# Designing a minibinder against an immunity 22 family protein

The target is an immunity 22 family protein from *Priestia koreensis*.

Target sequence: MEKQGVVSIWLGTFASTQLLDEYTFISYDEEDDIKAPFFQDFRIDLLDVDDDFMEKEKIEKPSSSLSELLEGVSYDDIIVPQLNSTHLKRSYNTIILLYNYDYKERLRSVGNVDFIAAVHYK

Starting binder sequence: EEEFEDLREIRRLYRMLRRLRREFRRSRRRDGRRYRFARFMEDPEGERYMRRKRYYKRKLKPLLRRRRRRLRLRRRRQ

Predicted starting complex, target first:
């Protein structure tokens, strides 16, 4: 659900930045079919999000450290300390953050992408 | 069905949103900086862009809700 001051965080594994970009893209084709693989996979209502509030990146070296993965994201000095007790079970090379969105769905993982947490950035 | 008018307006509103985004993103590419949400929220051009986008999204919401309801009802009849 849309929520000011909250950021929802996913981690994943992608072979290339192009594949990440394709996964997170929102397509508005002429047949009025909306194609949004990431949002459809995680049951995210496009009415509740703003894709301009997304930060996404494929990192060159995979890591199982949230502080390494999230370094340099907006408000990382507020976000990262809230995740100190969160332990990752595997390495990831990809981050996806949706600012001003509080992910409440029970679905936590689809393919190579896992929902990690929703935390405050304010 | 009478939903063709809704679909036409949905298409028009998405075209306006795509145009707004392209214009905004083009202007921000000049210095080559990676997009960051914090820098976007502090940018005066970002605020103007968001106001215009919010206008179109408000018009789009009820149309998308009606479309979702129609699709749900069709699935029940199948």
């Amino acid at each position: 659900m849309e929520k000011q001051g909250v950021v929802s965080i996913w981690l994943g594994t992608f072979a290339s930045t192009q594949l990440l970009d394709e996964y997170t893209f929102i397509s508005y084709d002429e047949e009025d079919d909306i194609k949004a693989p990431f949002f459809q996979d995680f049951r995210i209502d496009l009415l509740d999000v703003d894709d301009d509030f997304m930060e996404k990146e494929k990192i060159e070296k995979p890591s199982s450290s949230l502080s390494e993965l999230l370094e340099g994201v907006s408000y990382d000095d507020i976000i990262v300390p809230q995740l100190n007790s969160t332990h990752l079970k595997r390495s990831y090379n990809t981050i996806i953050l949706l600012y001003n969105y509080d992910y409440k769905e029970r679905l936590r993982s689809v393919g190579n992408v896992d929902f990690i947490a929703a935390v405050h950035y304010k | 069905e009478e939903e063709f008018e809704d679909l036409r307006e949905i298409r028009r509103l998405y075209r306006m949103l795509r145009r707004l985004r392209r214009e905004f993103r083009r202007s921000r590419r000049r210095d080559g900086r990676r997009y960051r949400f914090a820098r976007f929220m502090e940018d005066p051009e970002g605020e103007r862009y968001m106001r215009r986008k919010r206008y179109y999204k408000r018009k789009l919401k009820p149309l998308l809700r009606r479309r979702r309801r129609r699709l749900r009802l069709r699935r029940r009849r199948q």

Every structure and binding outcome described here is a computer prediction rather than a measurement.

## The binder's loop and second helix

The first variant carries R34H, in the loop after the binder's first helix, and it comes out behind the starting design in the prediction. Arg34 lies against the target's Glu57 and forms a salt bridge with it, whereas His34 finds no lasting partner. Next door, the binder's Tyr35 also loses its contacts. Histidine is shorter and mostly uncharged, so it is probably a poor match for that glutamate.

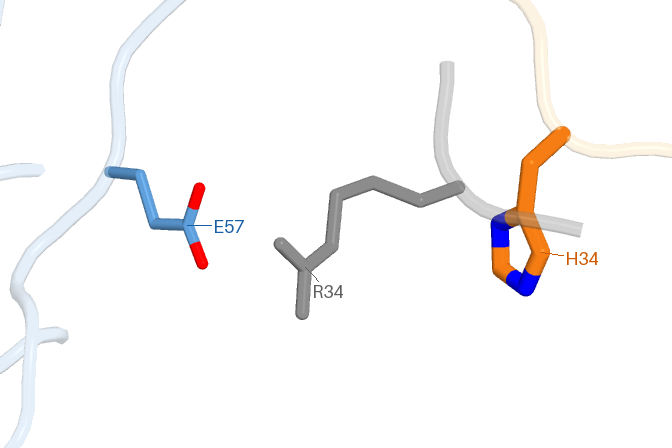
R34H beside the target's Glu57, with the old side chain in gray, the new one in orange and target residues in blue. Only one of the repeated predictions is pictured each time, with dashes for its possible hydrogen bonds; a bond that most other predictions lack is treated as absent in the text.

F37Y, in the second helix, leaves predicted binding about the same. Phe37 nestles among the target's Phe53, Glu55, Tyr75, Tyr99 and Tyr121, while its backbone hydrogen-bonds to Glu55 and Ser74. Tyrosine keeps all of this and adds hydrogen bonds to the target's Asn100 and Tyr121. These may only repay the cost of taking a hydroxyl out of water. The starting design remains the running best.

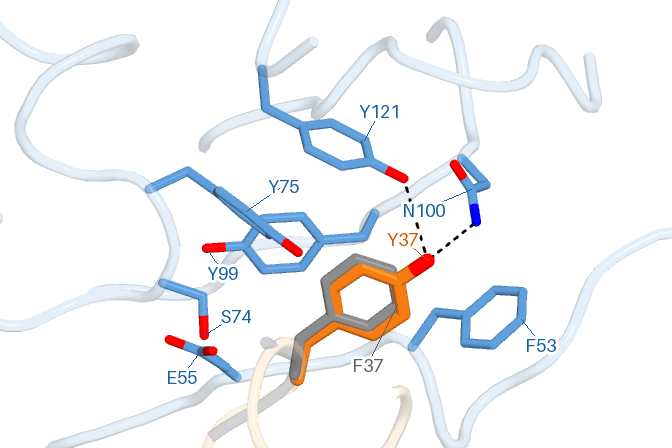
F37Y among the target's Phe53, Glu55, Ser74, Tyr75, Tyr99, Asn100 and Tyr121.

## The third helix and the target's aspartates

In the binder's third helix, K53H is predicted to diminish binding. Lys53 forms salt bridges with the target's Asp50 and Asp52. Histidine touches and hydrogen-bonds to Asp50 alone, and the binder's Met41 slips off the target's Phe53. This acidic patch appears better served by lysine's amine on its flexible arm.

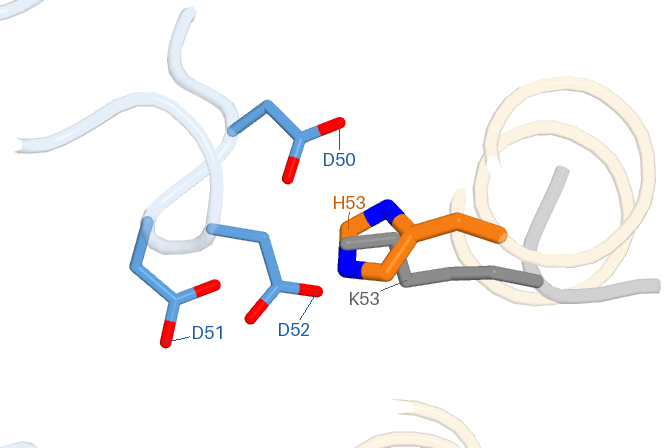
K53H with the target's Asp50, Asp51 and Asp52.

Further along the helix, K61R comes out level with the running best in the prediction. Like lysine, arginine rests against the target's Leu47, and it adds a hydrogen bond to that residue's backbone and a salt bridge to the target's Asp48. Such polar contacts compete with water, which may be why they bring no clear gain. Lys61 stays.

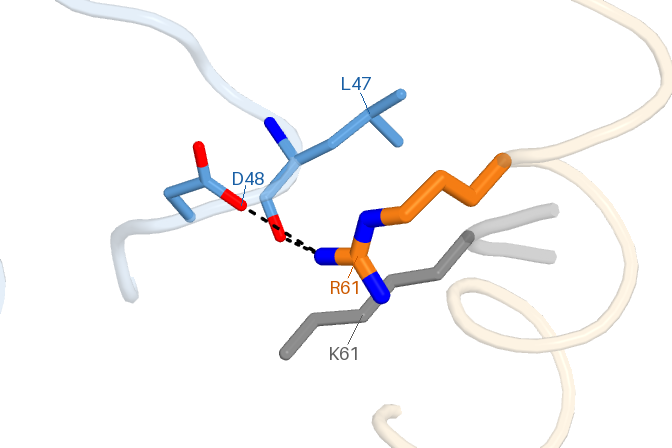
K61R next to the target's Leu47 and Asp48.

The variant with R67I, later in the same helix, falls behind in the prediction. Arg67 pairs with the target's Asp33, while isoleucine makes no consistent contact with the target. A short hydrocarbon side chain has little to offer a carboxylate, so the lost salt bridge is the likely cause.

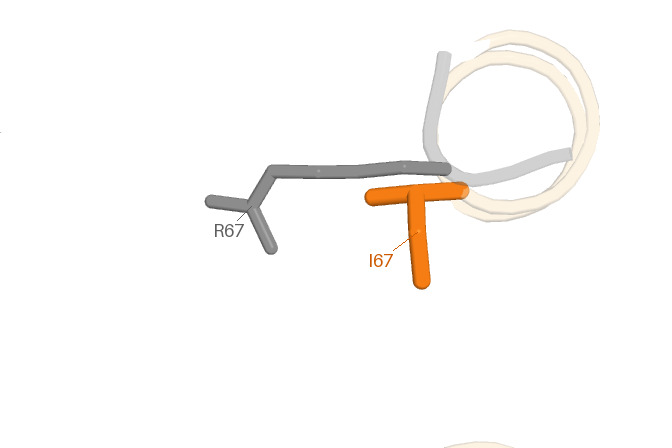
R67I, with the earlier binder laid onto the variant's pose.

## Around the target's Asp52 and Glu55

F40I, in the second helix, makes little difference to predicted binding and is not kept. Phe40 leans on the target's Phe53, and isoleucine meets the neighboring Asp52 instead. Elsewhere, the binder's Ala38 settles against the target's Ser74, while the binder's Arg18 lets go of the target's Tyr28. Gains and losses like these may roughly cancel.

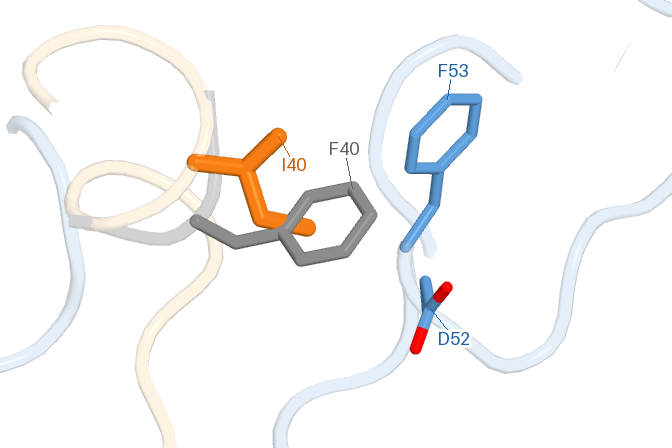
F40I beside the target's Asp52 and Phe53.

Back in the loop, the prediction for R36M is essentially unchanged. Arg36 makes a salt bridge with the target's Glu57 and a hydrogen bond to the backbone of its Gly72. Methionine only grazes the target's Glu55, Gly72, Val73 and Ser74. The arginine's polar contacts therefore seem dispensable, although it stays in the running best.

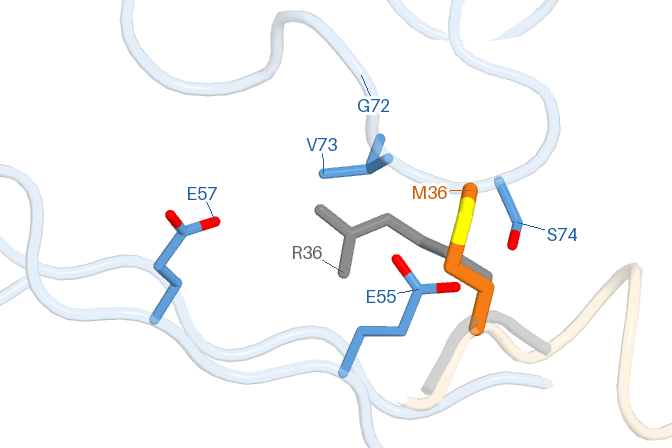
R36M with the target's Glu55, Glu57, Gly72, Val73 and Ser74.

K53Y puts an aromatic ring on the third helix and is predicted to diminish binding. Tyrosine lies against the target's Asp50 and hydrogen-bonds to Asp51, but the lysine's salt bridges are gone. As with histidine, a neutral hydrogen bond seems an inadequate replacement among these aspartates.

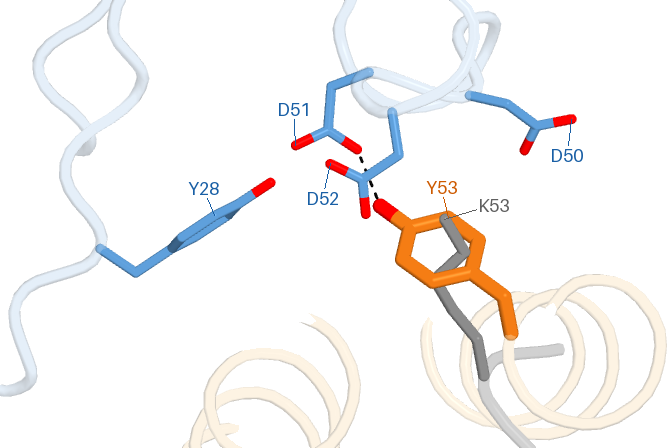
K53Y near the target's Tyr28, Asp50, Asp51 and Asp52.

Reversing the charge at that position, with K53E, also leaves the design behind in the prediction. In place of the salt bridges, glutamate brings a negative charge close to the target's Asp50, where repulsion is likely. The binder's Met41 loses touch with the target's Phe53, as it does with histidine and tyrosine here, so part of the cost may arise beyond the mutated residue.

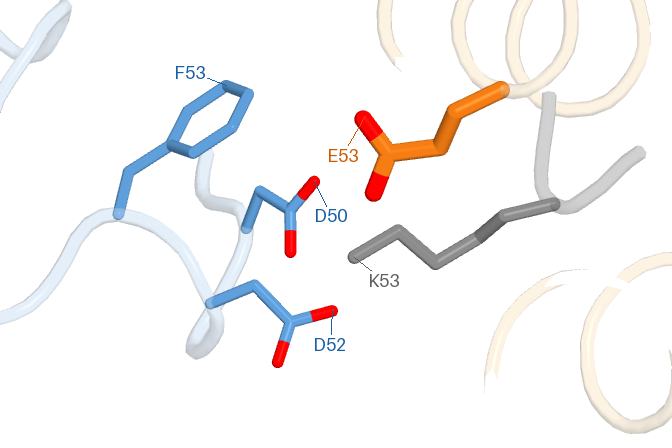
K53E with the target's Asp50, Asp52 and Phe53.

## Along the face of the third helix

L64F neither boosts nor diminishes predicted binding appreciably. Leu64 touches the target's Leu47, and the larger phenylalanine reaches the target's Ile34 as well. This hydrophobic patch apparently has room for a ring without rewarding it, and the leucine is retained.

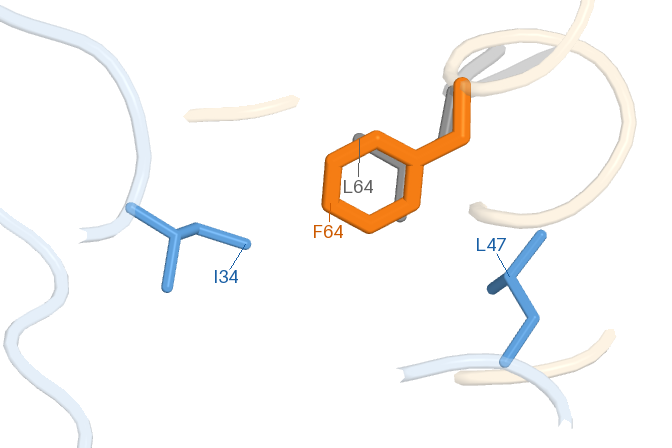
L64F beside the target's Ile34 and Leu47.

One turn further on, R68M ties with the running best in the prediction and is set aside. It trades a salt bridge with the target's Asp45 for nonpolar contact with the target's Ile34 and Leu47. Nearby binder residues gain contacts too, while Tyr14 and Arg18 in the binder's first helix lose some. The exchange seems to be about even.

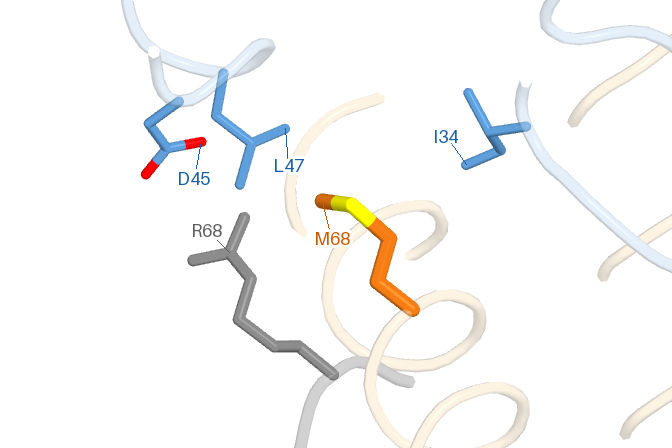
R68M with the target's Ile34, Asp45 and Leu47.

M50A trims a side chain earlier in the third helix, and it comes out ahead in the prediction. Met50 rests on the target's Phe53, whereas alanine just brushes the target's Asp50 and Asp52. Farther away, the binder's Tyr14 gains a hydrogen bond to the backbone of the target's Ile34, and the target's Leu47 picks up the binder's Lys57 while losing its Leu64. Alanine's own contacts do not explain the gain, though removing bulk may let the binder settle more comfortably. This variant becomes the running best, and M50A is carried forward.

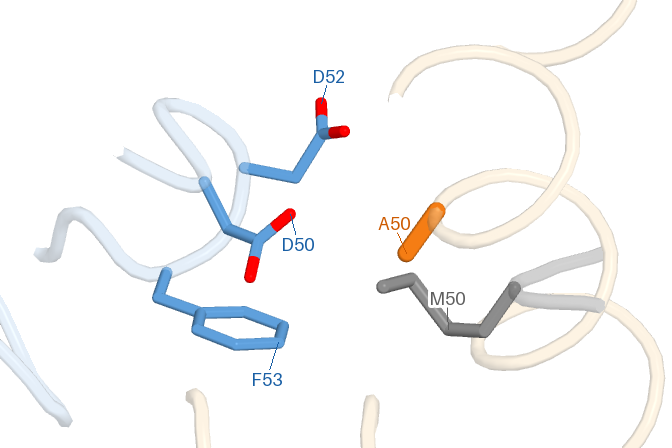
M50A near the target's Asp50, Asp52 and Phe53.

On this new background, K57E is predicted to diminish binding sharply. From the middle of the third helix, Lys57 hydrogen-bonds to the backbone of the target's Leu46 and Val49, lies along Leu47 and forms a salt bridge with Asp51. With glutamate, the binder cannot be placed on the target with any confidence, so there are no new contacts to trust. Backbone carbonyls and an aspartate make a natural home for a positive amine, and they would probably repel a carboxylate.

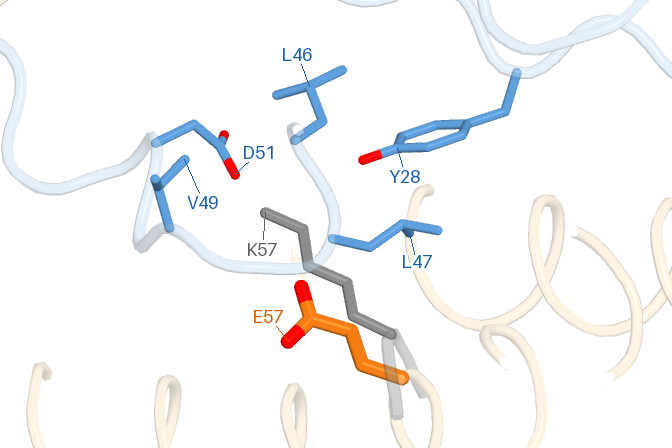
K57E, with the variant laid onto the earlier design's pose, near the target's Tyr28, Leu46, Leu47, Val49 and Asp51.

K53R swaps one positive residue for another and comes out behind in the prediction. In the running best, Lys53 now forms salt bridges with the target's Asp51 and Asp52, and arginine does the same. The binder's Tyr14 does lose its hydrogen bond to the target's Ile34, but the local contacts offer no explanation. Since histidine, tyrosine, glutamate and arginine all trail lysine, its size and shape may matter along with its charge.

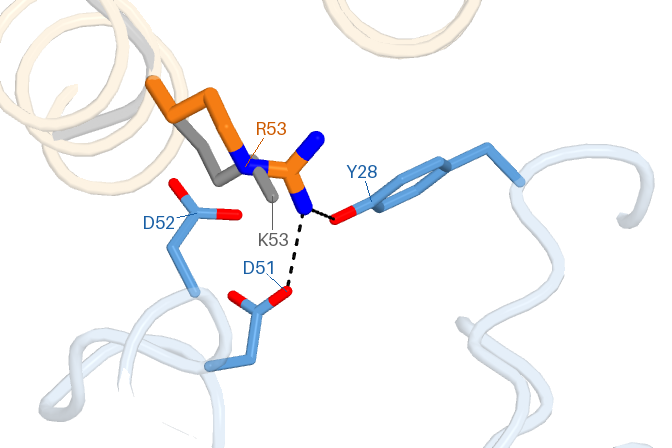
K53R with the target's Tyr28, Asp51 and Asp52.

With L60M, also in the third helix, the design lands far behind in the prediction. Leu60 sits against the target's Leu47, while methionine holds no stable contact with the target. The binder's Leu64 and Tyr14 also lose contacts with the target's Ile34, and new salt bridges from the binder's Lys53 and Arg68 do not compensate. Branched leucine may seat this helix in a way that the more flexible methionine cannot.

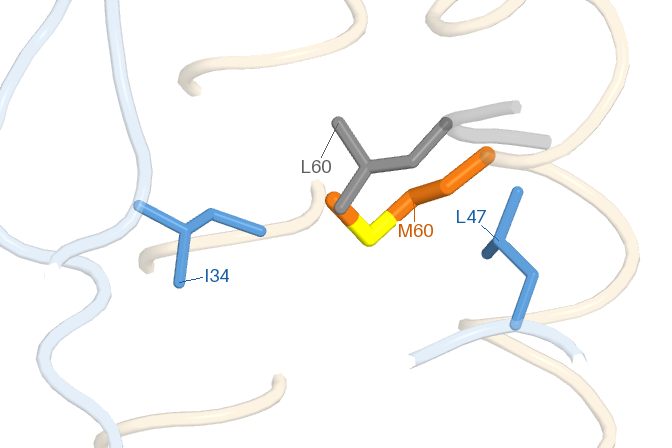
L60M beside the target's Ile34 and Leu47.

## The loop and the first helix

Predicted binding holds steady with R36K in the loop. In the running best, Arg36 forms salt bridges with the target's Glu55 and Glu57. Lysine gives these up and keeps only the hydrogen bond to the backbone of the target's Gly72. Together with the methionine variant, this suggests a tolerant position. The mutation is not carried forward.

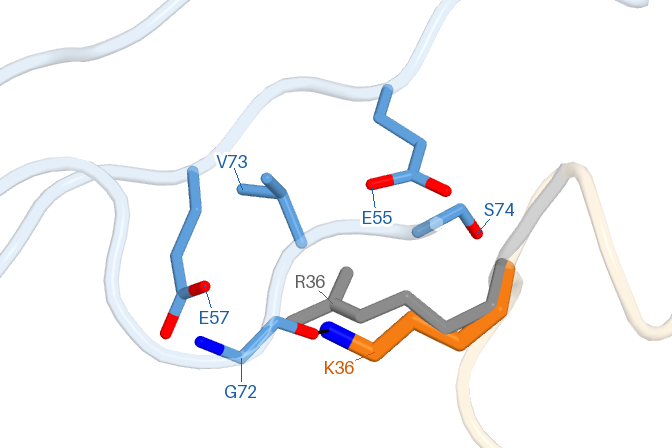
R36K with the target's Glu55, Glu57, Gly72, Val73 and Ser74.

R21Q, in the first helix, is predicted to boost binding. Glutamine does what arginine does there, lying against the target's Phe25 and Tyr28 and hydrogen-bonding to the backbone of Ile26. Elsewhere, the binder's Lys61 gains a salt bridge with the target's Asp45, while the binder's Tyr14 and Arg68 lose polar contacts. The contacts leave the gain unexplained, but a shorter, neutral side chain might do the same job at less cost in a helix crowded with arginines. R21Q joins M50A in the running best.

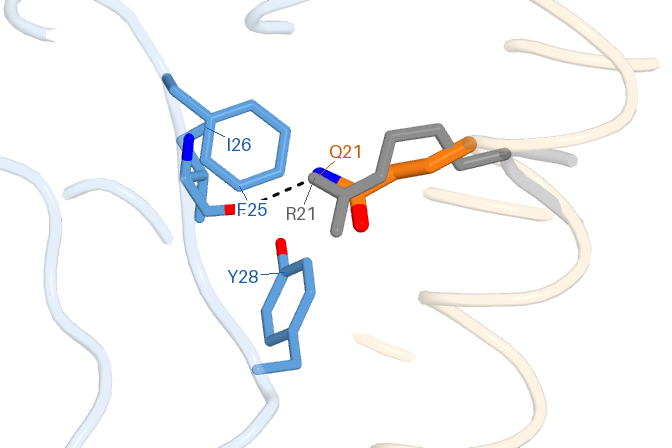
R21Q beside the target's Phe25, Ile26 and Tyr28.

Y35G removes a side chain from the loop and comes out behind in the prediction. Tyr35 covers the target's Met54 and Glu55 and hydrogen-bonds to the backbone of Asp52. With glycine, the loop rearranges and uses its backbone to bond with the target's Glu55, Gly72 and Ser74. The binder's Arg34 gains hydrogen bonds too, while its Arg36 loses contacts. The new bonds probably fail to repay the loss of the ring and the added flexibility.

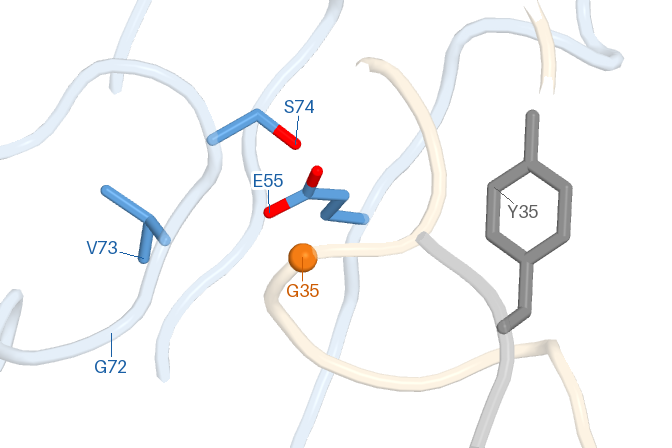
Y35G, with the earlier binder laid onto the variant's pose, near the target's Glu55, Gly72, Val73 and Ser74.

## The whole interface

The best design overall combines M50A and R21Q. It comes out far ahead of the starting design in the prediction, and its interface is modelled with confidence.

Final binder sequence: EEEFEDLREIRRLYRMLRRLQREFRRSRRRDGRRYRFARFMEDPEGERYARRKRYYKRKLKPLLRRRRRRLRLRRRRQ

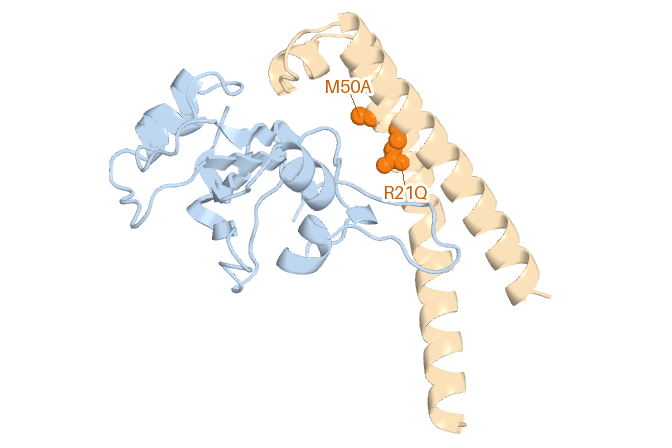
The final complex, with the target in pale blue, the binder in pale orange and the side chains changed by R21Q and M50A as orange spheres.

The predictions favor a binder that meets this acidic target with positive charge in particular places: lysines at binder positions 53 and 57 for the aspartates around the target's Asp51, arginine at 34 for its Glu57, and arginine at 67 for the loop holding its Asp32 and Asp33. Charge seems less important at binder positions 36 and 68, and neutral glutamine is preferred to arginine at 21.

They also favor leucine at binder position 60, near the target's Leu47, and tyrosine at 35, over its Met54 and Glu55. Either phenylalanine or tyrosine at binder position 37 suits the target's aromatic pocket, and position 50 does better with a small alanine than with methionine.

The changes to avoid, by these predictions, are glutamate at binder position 57 and methionine at 60 above all, followed by replacing Lys53, giving up the salt bridges at 34 or 67, and putting glycine at 35. Extra contacts alone, as at binder positions 37, 61 and 64, bring no predicted advantage.